User: What is the target, and where does the binder sit on it?

Reply: The target is the GlcG protein, or possibly one domain of it. The site combines helical surfaces, a strand and nearby loops, and an 89-residue minibinder lies against it using two helices. Every structure and outcome here is a computed prediction, with no experimental measurement behind it.

User: The target sequence is MQTTLNLGEAEARLAIDACVHALKTRGKAGVVAVGDSHGELLALWRTDGCALPPIVIAQNKVYTAARVRGPSGDLGRAAQIDGSDVHYHGDARYVGWDGGAPVIYNGQCIGAVAVSGLSGVEDLEIAHIGITAILNSLDA

The starting binder, our first baseline, is MSKLERQFEQTLLFGKNAKSKFKYAKKEGKFTKKAKKKLIKQFNFVFKNFAKLAKEDKKEYKKLYKKYKKDVEALKKAYKEVLEKEGNN

Co-folded model of the target and the binder:
């Protein structure tokens, strides 16, 4: 028997609110996704004015970041270095682009936050803002 | 683990991602002027976050810096190299 510590809907809402506020403050449009420690979706938010491809891409960034327990773009770079392909995982939900990062709590991956629709740097900055909101809420 | 240490670890993760991007760009001949600008932005964000943590609790920050010294120094070195290296077209 194993147990896993996971983000819940309350943490997901906090991350969504923080990320969307950051997008609005910057005058940007994007998609924010939050997932549990397995990379399964807890929340998805699309701002007005965002293109359509980021909808699936943000979810795949969350999935990737939680599954590999690291930033989603690092997987893509590792595959390139090895002469491999992200799709060799045999799972179409993997993506090797930056914008997703795991939520680390006491050394464990408890979920992931991702942003899509901006540059990889801005996606990660906003994802970090959402992760910080989660971690602040868990501080006991 | 303290609140500050959790935020420190997350900031390290973001910095390590920037370092990884820089290594990849160098290896693949993709360190363009545009890539340089984006990396500078990310490293600036990382070190602004470290400065924020230091301001929040100077004593605890100094302990964490000592604990993660190799990682933080590696990020500083990578950032310096990004600033100094010319981006190709």
């Amino acid at each position: 028997m194993q147990t896993t510590l996971n983000l819940g809907e309350a943490e997901a809402r906090l991350a969504i609110d923080a990320c969307v506020h950051a997008l609005k403050t910057r005058g940007k449009a994007g998609v924010v996704a939050v997932g549990d420690s397995h990379g399964e979706l807890l929340a998805l938010w699309r701002t007005d004015g965002c293109a359509l491809p980021p909808i699936v891409i943000a979810q795949n960034k969350v999935y990737t970041a939680a599954r590999v327990r690291g930033p989603s773009g690092d997987l893509g770079r590792a595959a390139q270095i090895d002469g491999s392909d992200v799709h060799y995982h045999g799972d179409a939900r993997y993506v090797g682009w930056d914008g997703g990062a795991p939520v680390i709590y006491n050394g464990q991956c408890i979920g992931a936050v991702a942003v899509s629709g901006l540059s990889g740097v801005e996606d990660l900055e906003i994802a970090h803002i959402g992760i910080t909101a989660i971690l602040n809420s868990l501080d006991a | 683990m303290s609140k500050l240490e959790r935020q420190f670890e997350q900031t390290l993760l973001f910095g390590k991602n920037a370092k990884s991007k820089f290594k990849y760009a160098k290896k693949e001949g993709k360190f363009t002027k545009k890539a340089k600008k984006k990396l500078i932005k990310q490293f600036n964000f990382v070190f602004k976050n470290f400065a924020k943590l230091a301001k929040e609790d100077k004593k605890e920050y100094k302990k964490l810096y000592k604990k993660y010294k190799k990682d933080v120094e590696a990020l500083k070195k990578a950032y310096k190299e990004v600033l100094e290296k010319e981006g190709n077209n």

What does the binder edit Q10N do?

Reply: Q10, in the first helix, hydrogen-bonds to the backbone of target P102 and rests against target H128, I131 and L135. With asparagine, computed binding goes down and no reliable pose emerges. The shorter amide may fall short of its partner in this setting. The baseline stays.

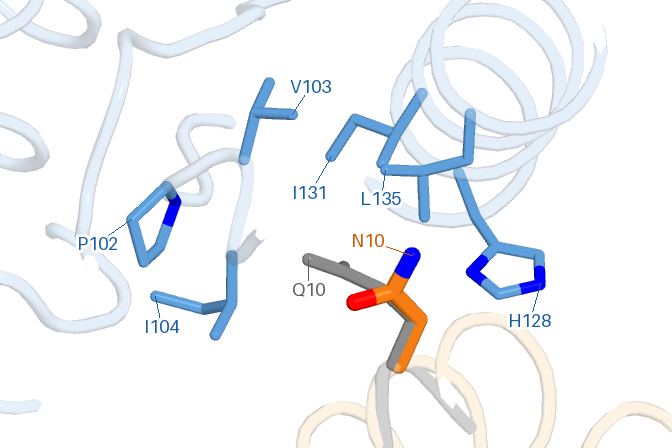
Q10N overlaid on the earlier pose near P102, H128, I131 and L135, with the old side chain gray, the new one orange and target residues blue. The close-ups each come from a single predicted structure, whose polar contacts are dashed; the discussion ignores those that don't recur across predictions.

User: What about K21R, further along that helix?

Reply: K21 lies against target R77 and forms a salt bridge with target D98. The design ranks about level with the baseline and is not kept. Arginine retains the bridge and reaches target V121, but puts its positive charge near R77, so gain and cost may cancel.

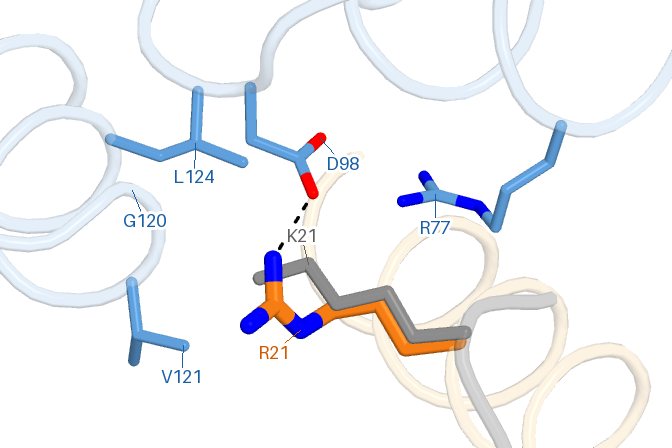
K21R with target R77, D98 and V121.

User: And Q42E, in the second helix?

Reply: Q42 touches target V121. The modelled interaction gets weaker, with no dependable placement of the binder. Glutamate keeps the size but adds a negative charge, probably unwelcome near target E122 and E125.

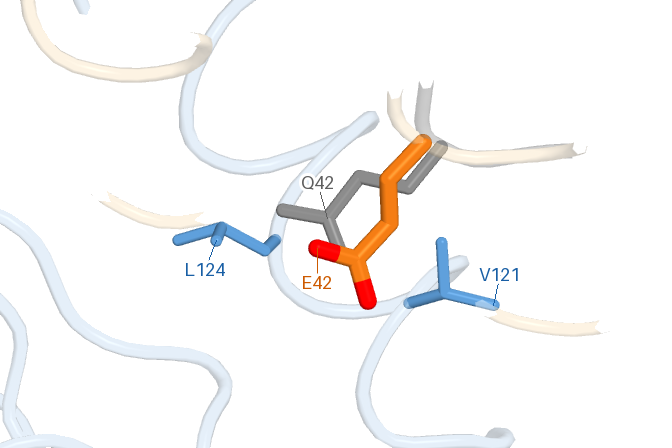
Q42E with target V121 and L124.

User: How does F45P fare?

Reply: F45, also in the second helix, leans on target E125 and H128. Proline ranks lower, and its pose is uncertain. It removes a broad ring and a backbone hydrogen-bond donor, so both packing and the helix may suffer.

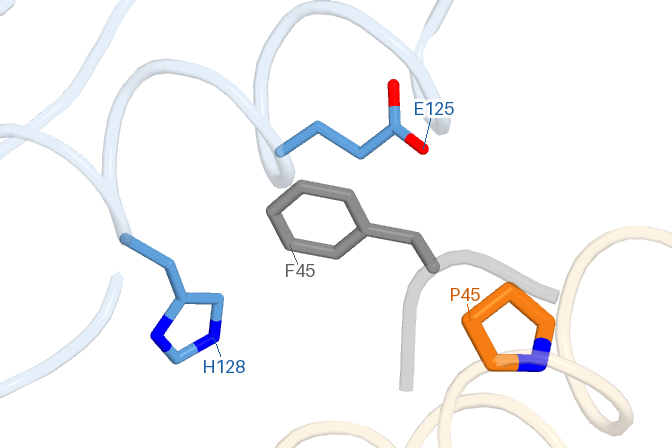
F45P with target E125 and H128.

User: What happens with Q42D?

Reply: This again replaces the glutamine against target V121, and it is predicted to diminish binding. No trustworthy pose is found. Acids of both lengths do worse here, which suggests charge is the problem. The starting binder remains the baseline.

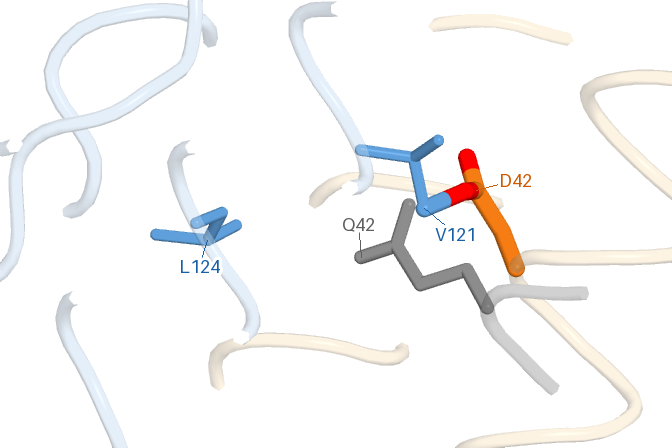
Q42D with target V121 and L124.

User: Back in the first helix, what does S20R do?

Reply: S20 hydrogen-bonds to target D74 and R77. Computed binding goes up, and this design becomes the baseline. Arginine forms a salt bridge with D74, plausibly a better match for that acid than a hydroxyl. Binder F14 and Y24 also gain contact with target H128 and I81 respectively, while binder N17 loses its hydrogen bond to target D98.

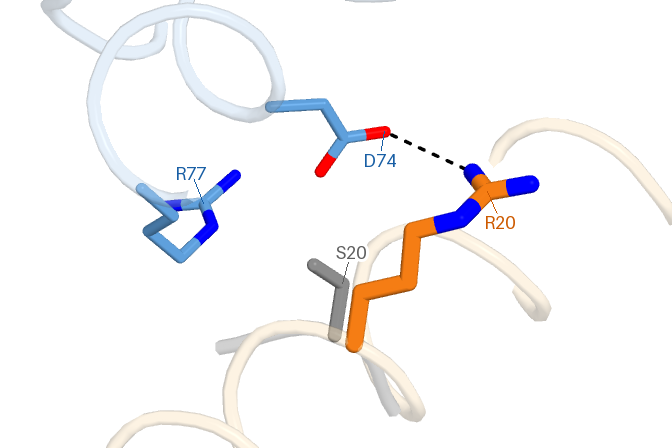
S20R with target D74 and R77.

User: What about Q10M?

Reply: In this baseline, Q10 hydrogen-bonds to the backbone of target P102 and I104, beside target H128, I131 and L135. The modelled interface deteriorates sharply, leaving no reliable pose. Methionine could suit the hydrophobic neighbours, but it lacks the amide that the strand's backbone seems to need.

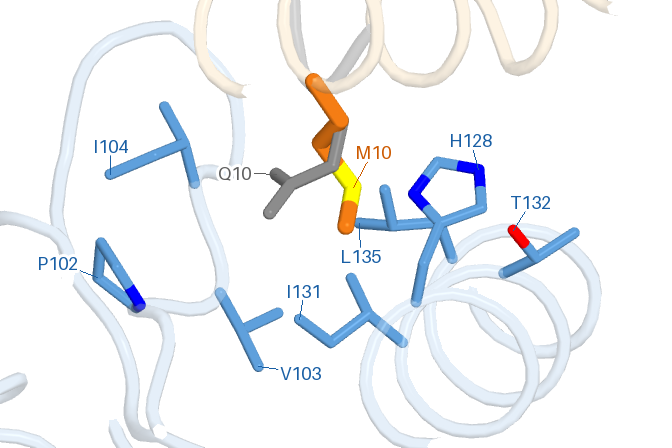
Q10M overlaid on the earlier pose near target P102, I104, I131 and L135.

User: And R6F?

Reply: R6, early in the first helix, rests on target Y105, hydrogen-bonds to target N106 and makes a salt bridge with target D139. Phenylalanine ranks far lower, and the binder cannot be placed with confidence. A rigid, bulky ring may not fit where a flexible chain does.

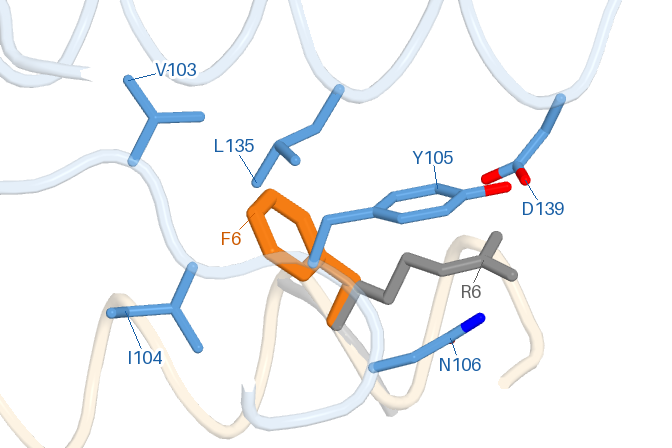
R6F overlaid on the earlier pose near target Y105, N106, L135 and D139.

User: How does R6A compare?

Reply: It removes the same arginine from target Y105, N106 and D139. The modelled interface improves, so R6A joins S20R in the baseline. Alanine nestles against target Y105 and L135, binder K3 gains a hydrogen bond to the backbone of target N136, and binder Q7 settles against target T132. The salt bridge appears dispensable, and a small side chain probably lets the helix sit closer.

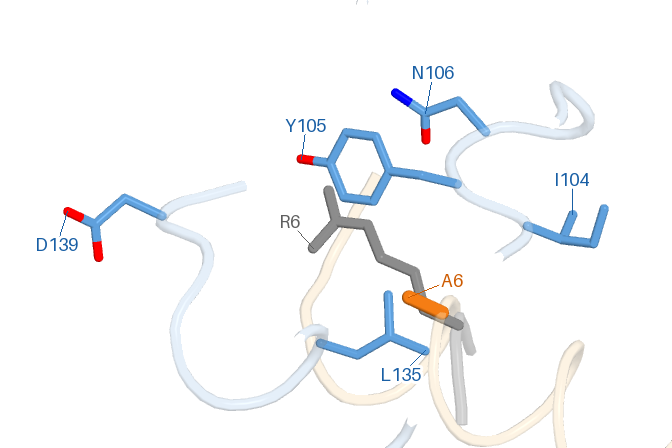
R6A with target Y105, N106, L135 and D139.

User: What does Q7D do next door?

Reply: Q7 lies against target T132 and hydrogen-bonds to its backbone and to target N136. Computed binding goes down steeply, with no dependable pose. Aspartate is shorter and cannot donate a hydrogen bond to a backbone carbonyl, which may explain the drop.

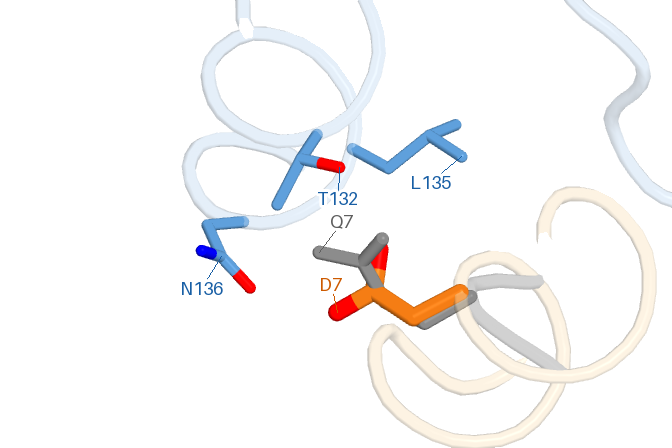
Q7D overlaid on the earlier pose near target T132, L135 and N136.

User: What about F14R?

Reply: F14, midway along the first helix, contacts target L124 and E125. The modelled interaction gets much weaker, and the pose is unresolved. Although arginine could in principle pair with E125, this spot seems to need a broad nonpolar surface.

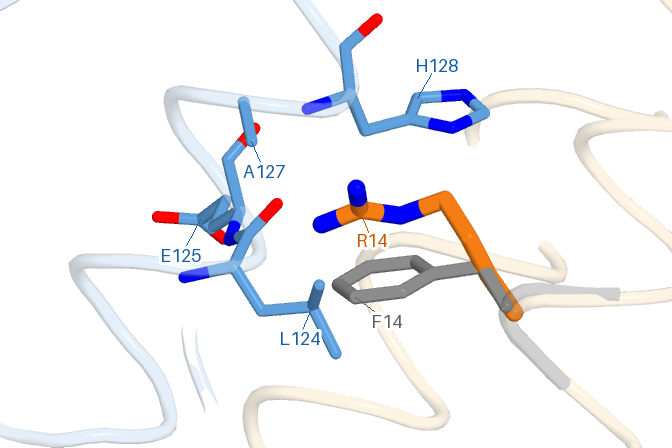
F14R overlaid on the earlier pose near target L124, E125 and H128.

User: What does Q10N do on the present baseline?

Reply: Q10 still bonds to the backbone of target P102 and I104 and touches target H128, I131 and L135. This time the edit is predicted to boost binding greatly, and it is carried forward. N10 keeps the backbone bond to I104 and fits against I104, I131 and L135. Binder E9 gains hydrogen bonds to the backbone of target N106 and G107.

The same edit ranks lower before S20R and R6A are present, so context matters. Alanine at position 6 may allow a closer approach that suits the shorter amide, but no design separates its influence from that of R20.

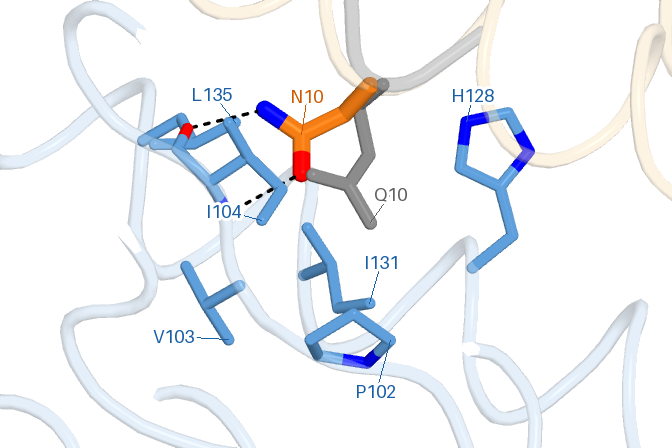
Q10N with target P102, I104, I131 and L135.

User: And K21R in this setting?

Reply: K21 still touches target R77 and pairs with target D98. The design ranks lower and is set aside. Arginine keeps the bridge and again brings like charge near R77, now without reaching target V121. Binder F14 also loses target A101 and I131, so a small shift in packing may contribute.

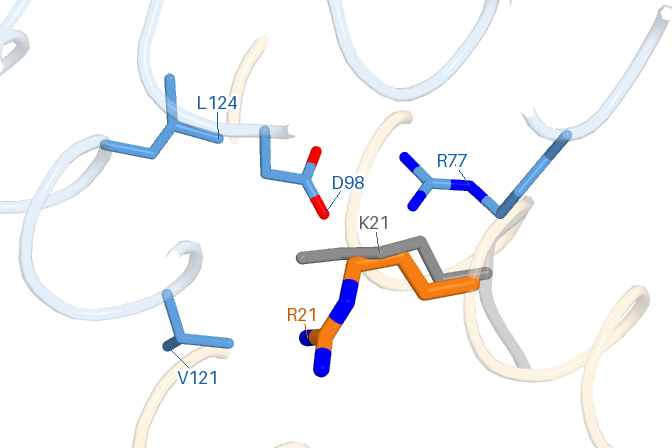
K21R with target R77, D98 and V121.

User: How does Y24F fare?

Reply: Y24, late in the first helix, lies on target R77 and I81 and hydrogen-bonds to target Q80. Computed binding goes down. Phenylalanine touches all of them but has no hydroxyl for that bond, a likely cost. Binder F14 again slips off target A101 and I131.

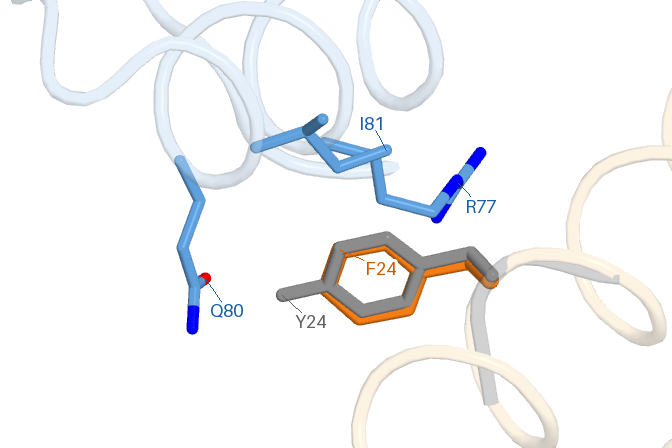
Y24F with target R77, Q80 and I81.

User: What happens with N17S?

Reply: N17, in the first helix, touches target P71 and hydrogen-bonds to target D74. The modelled interface deteriorates. Serine keeps the bond but loses P71, and binder F45 loses target L124. The smaller side chain probably fills this space less well.

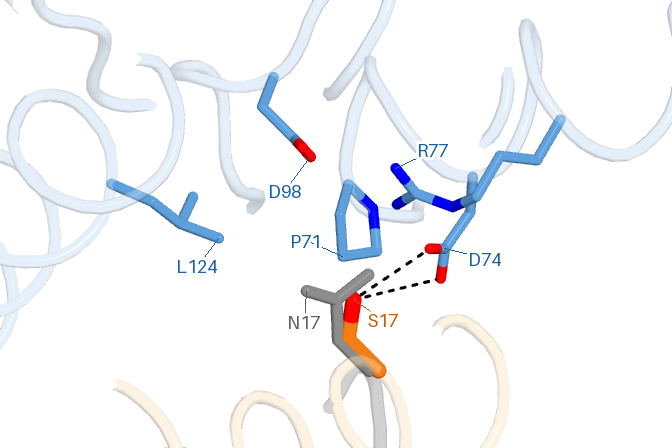
N17S with target P71, D74 and R77.

User: What about R20K?

Reply: R20 both rests against target D74 and forms a salt bridge with it. With lysine, the modelled interaction gets weaker. The bridge survives without the close packing, and binder L13 and F14 lose some hydrophobic contact. Charge alone seems insufficient, and arginine's flat, broad tip may help position the helix.

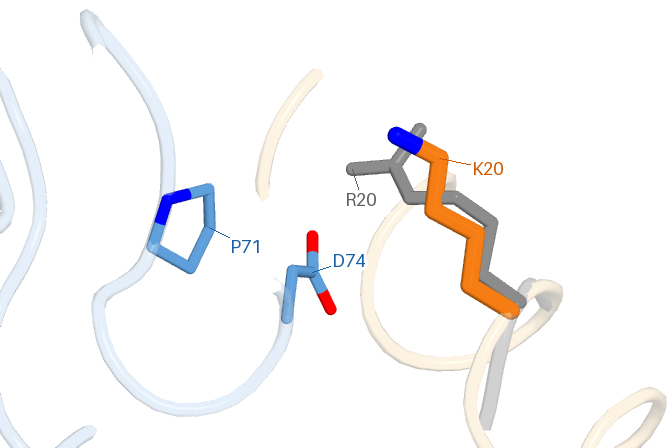
R20K with target P71 and D74.

User: And F14V?

Reply: F14 now sits among target A101, L124, H128 and I131. Valine is predicted to diminish binding severely, and gives no reliable pose. It is nonpolar, but probably too small to span this patch, and its branched shape suits helices less well.

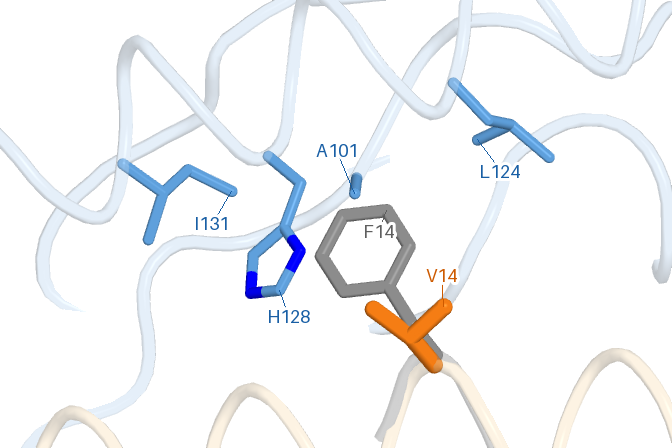
F14V overlaid on the earlier pose near target A101, L124, H128 and I131.

User: What does R20P do?

Reply: It replaces the arginine paired with target D74. The design ranks far lower. Proline only grazes target D74 and R77, and binder L13 and F14 lose target I104 and A101 respectively. The missing bridge and a disturbed helix probably both count.

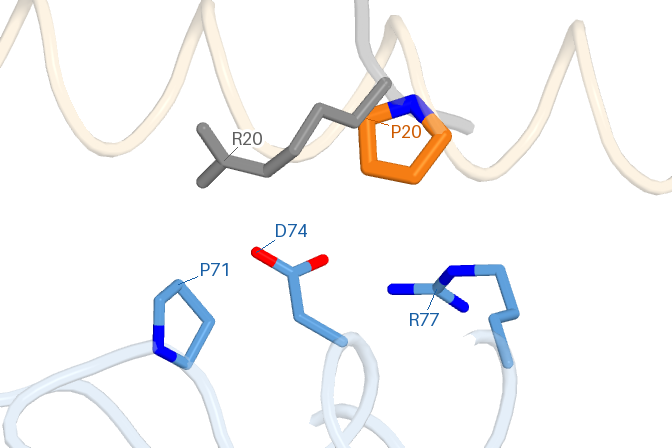
R20P with target P71, D74 and R77.

User: How does K21S fare?

Reply: K21 lies against target R77 and bridges to target D98. Computed binding goes down by a large margin. Serine hydrogen-bonds to R77 but gives up the bridge, while binder L13, F45 and N49 also lose contacts. Reaching D98 with a positive charge appears important. The baseline is unchanged.

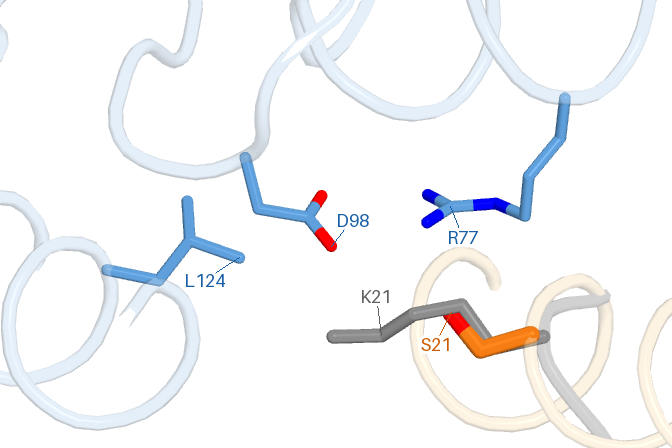
K21S with target R77, D98 and L124.

User: Which design comes out best overall?

Reply: The one carrying R6A, Q10N and S20R. It ranks far higher than the start, and its interface is predicted with confidence.

Its sequence is MSKLEAQFENTLLFGKNAKRKFKYAKKEGKFTKKAKKKLIKQFNFVFKNFAKLAKEDKKEYKKLYKKYKKDVEALKKAYKEVLEKEGNN

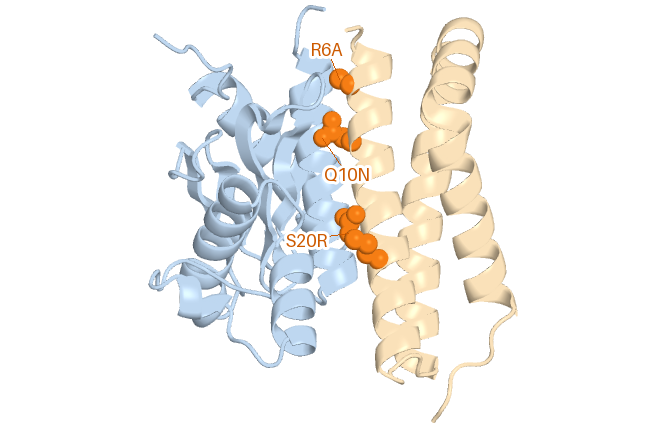
The whole final complex, with the target pale blue, the binder pale orange and the side chains that differ from the start as orange spheres.

User: So what does this target want from a binder?

Reply: The predictions favor a first helix that fits closely along the site. That means a small residue at binder position 6 against target Y105 and L135, glutamine at 7 for target T132 and N136, and an amide at 10 for the backbone of target I104. Asparagine is preferred there only with A6 and R20 in place. Position 14 is best served by a large aromatic ring against target A101, L124, H128 and I131.

Further along, they favor binder N17 and R20 for target D74, binder K21 for target D98, and binder Y24 with its hydroxyl for target Q80. On the second helix, they favor neutral Q42 against target V121 and F45 against target L124, E125 and H128.

They disfavor phenylalanine at 6, acids at 7 or 42, methionine at 10, arginine or valine at 14, serine at 17 or 21, and proline at the helical positions 20 and 45. Even conservative swaps at 20, 21 and 24 rank lower on the final baseline, so each edit needs judging alongside the residues already present.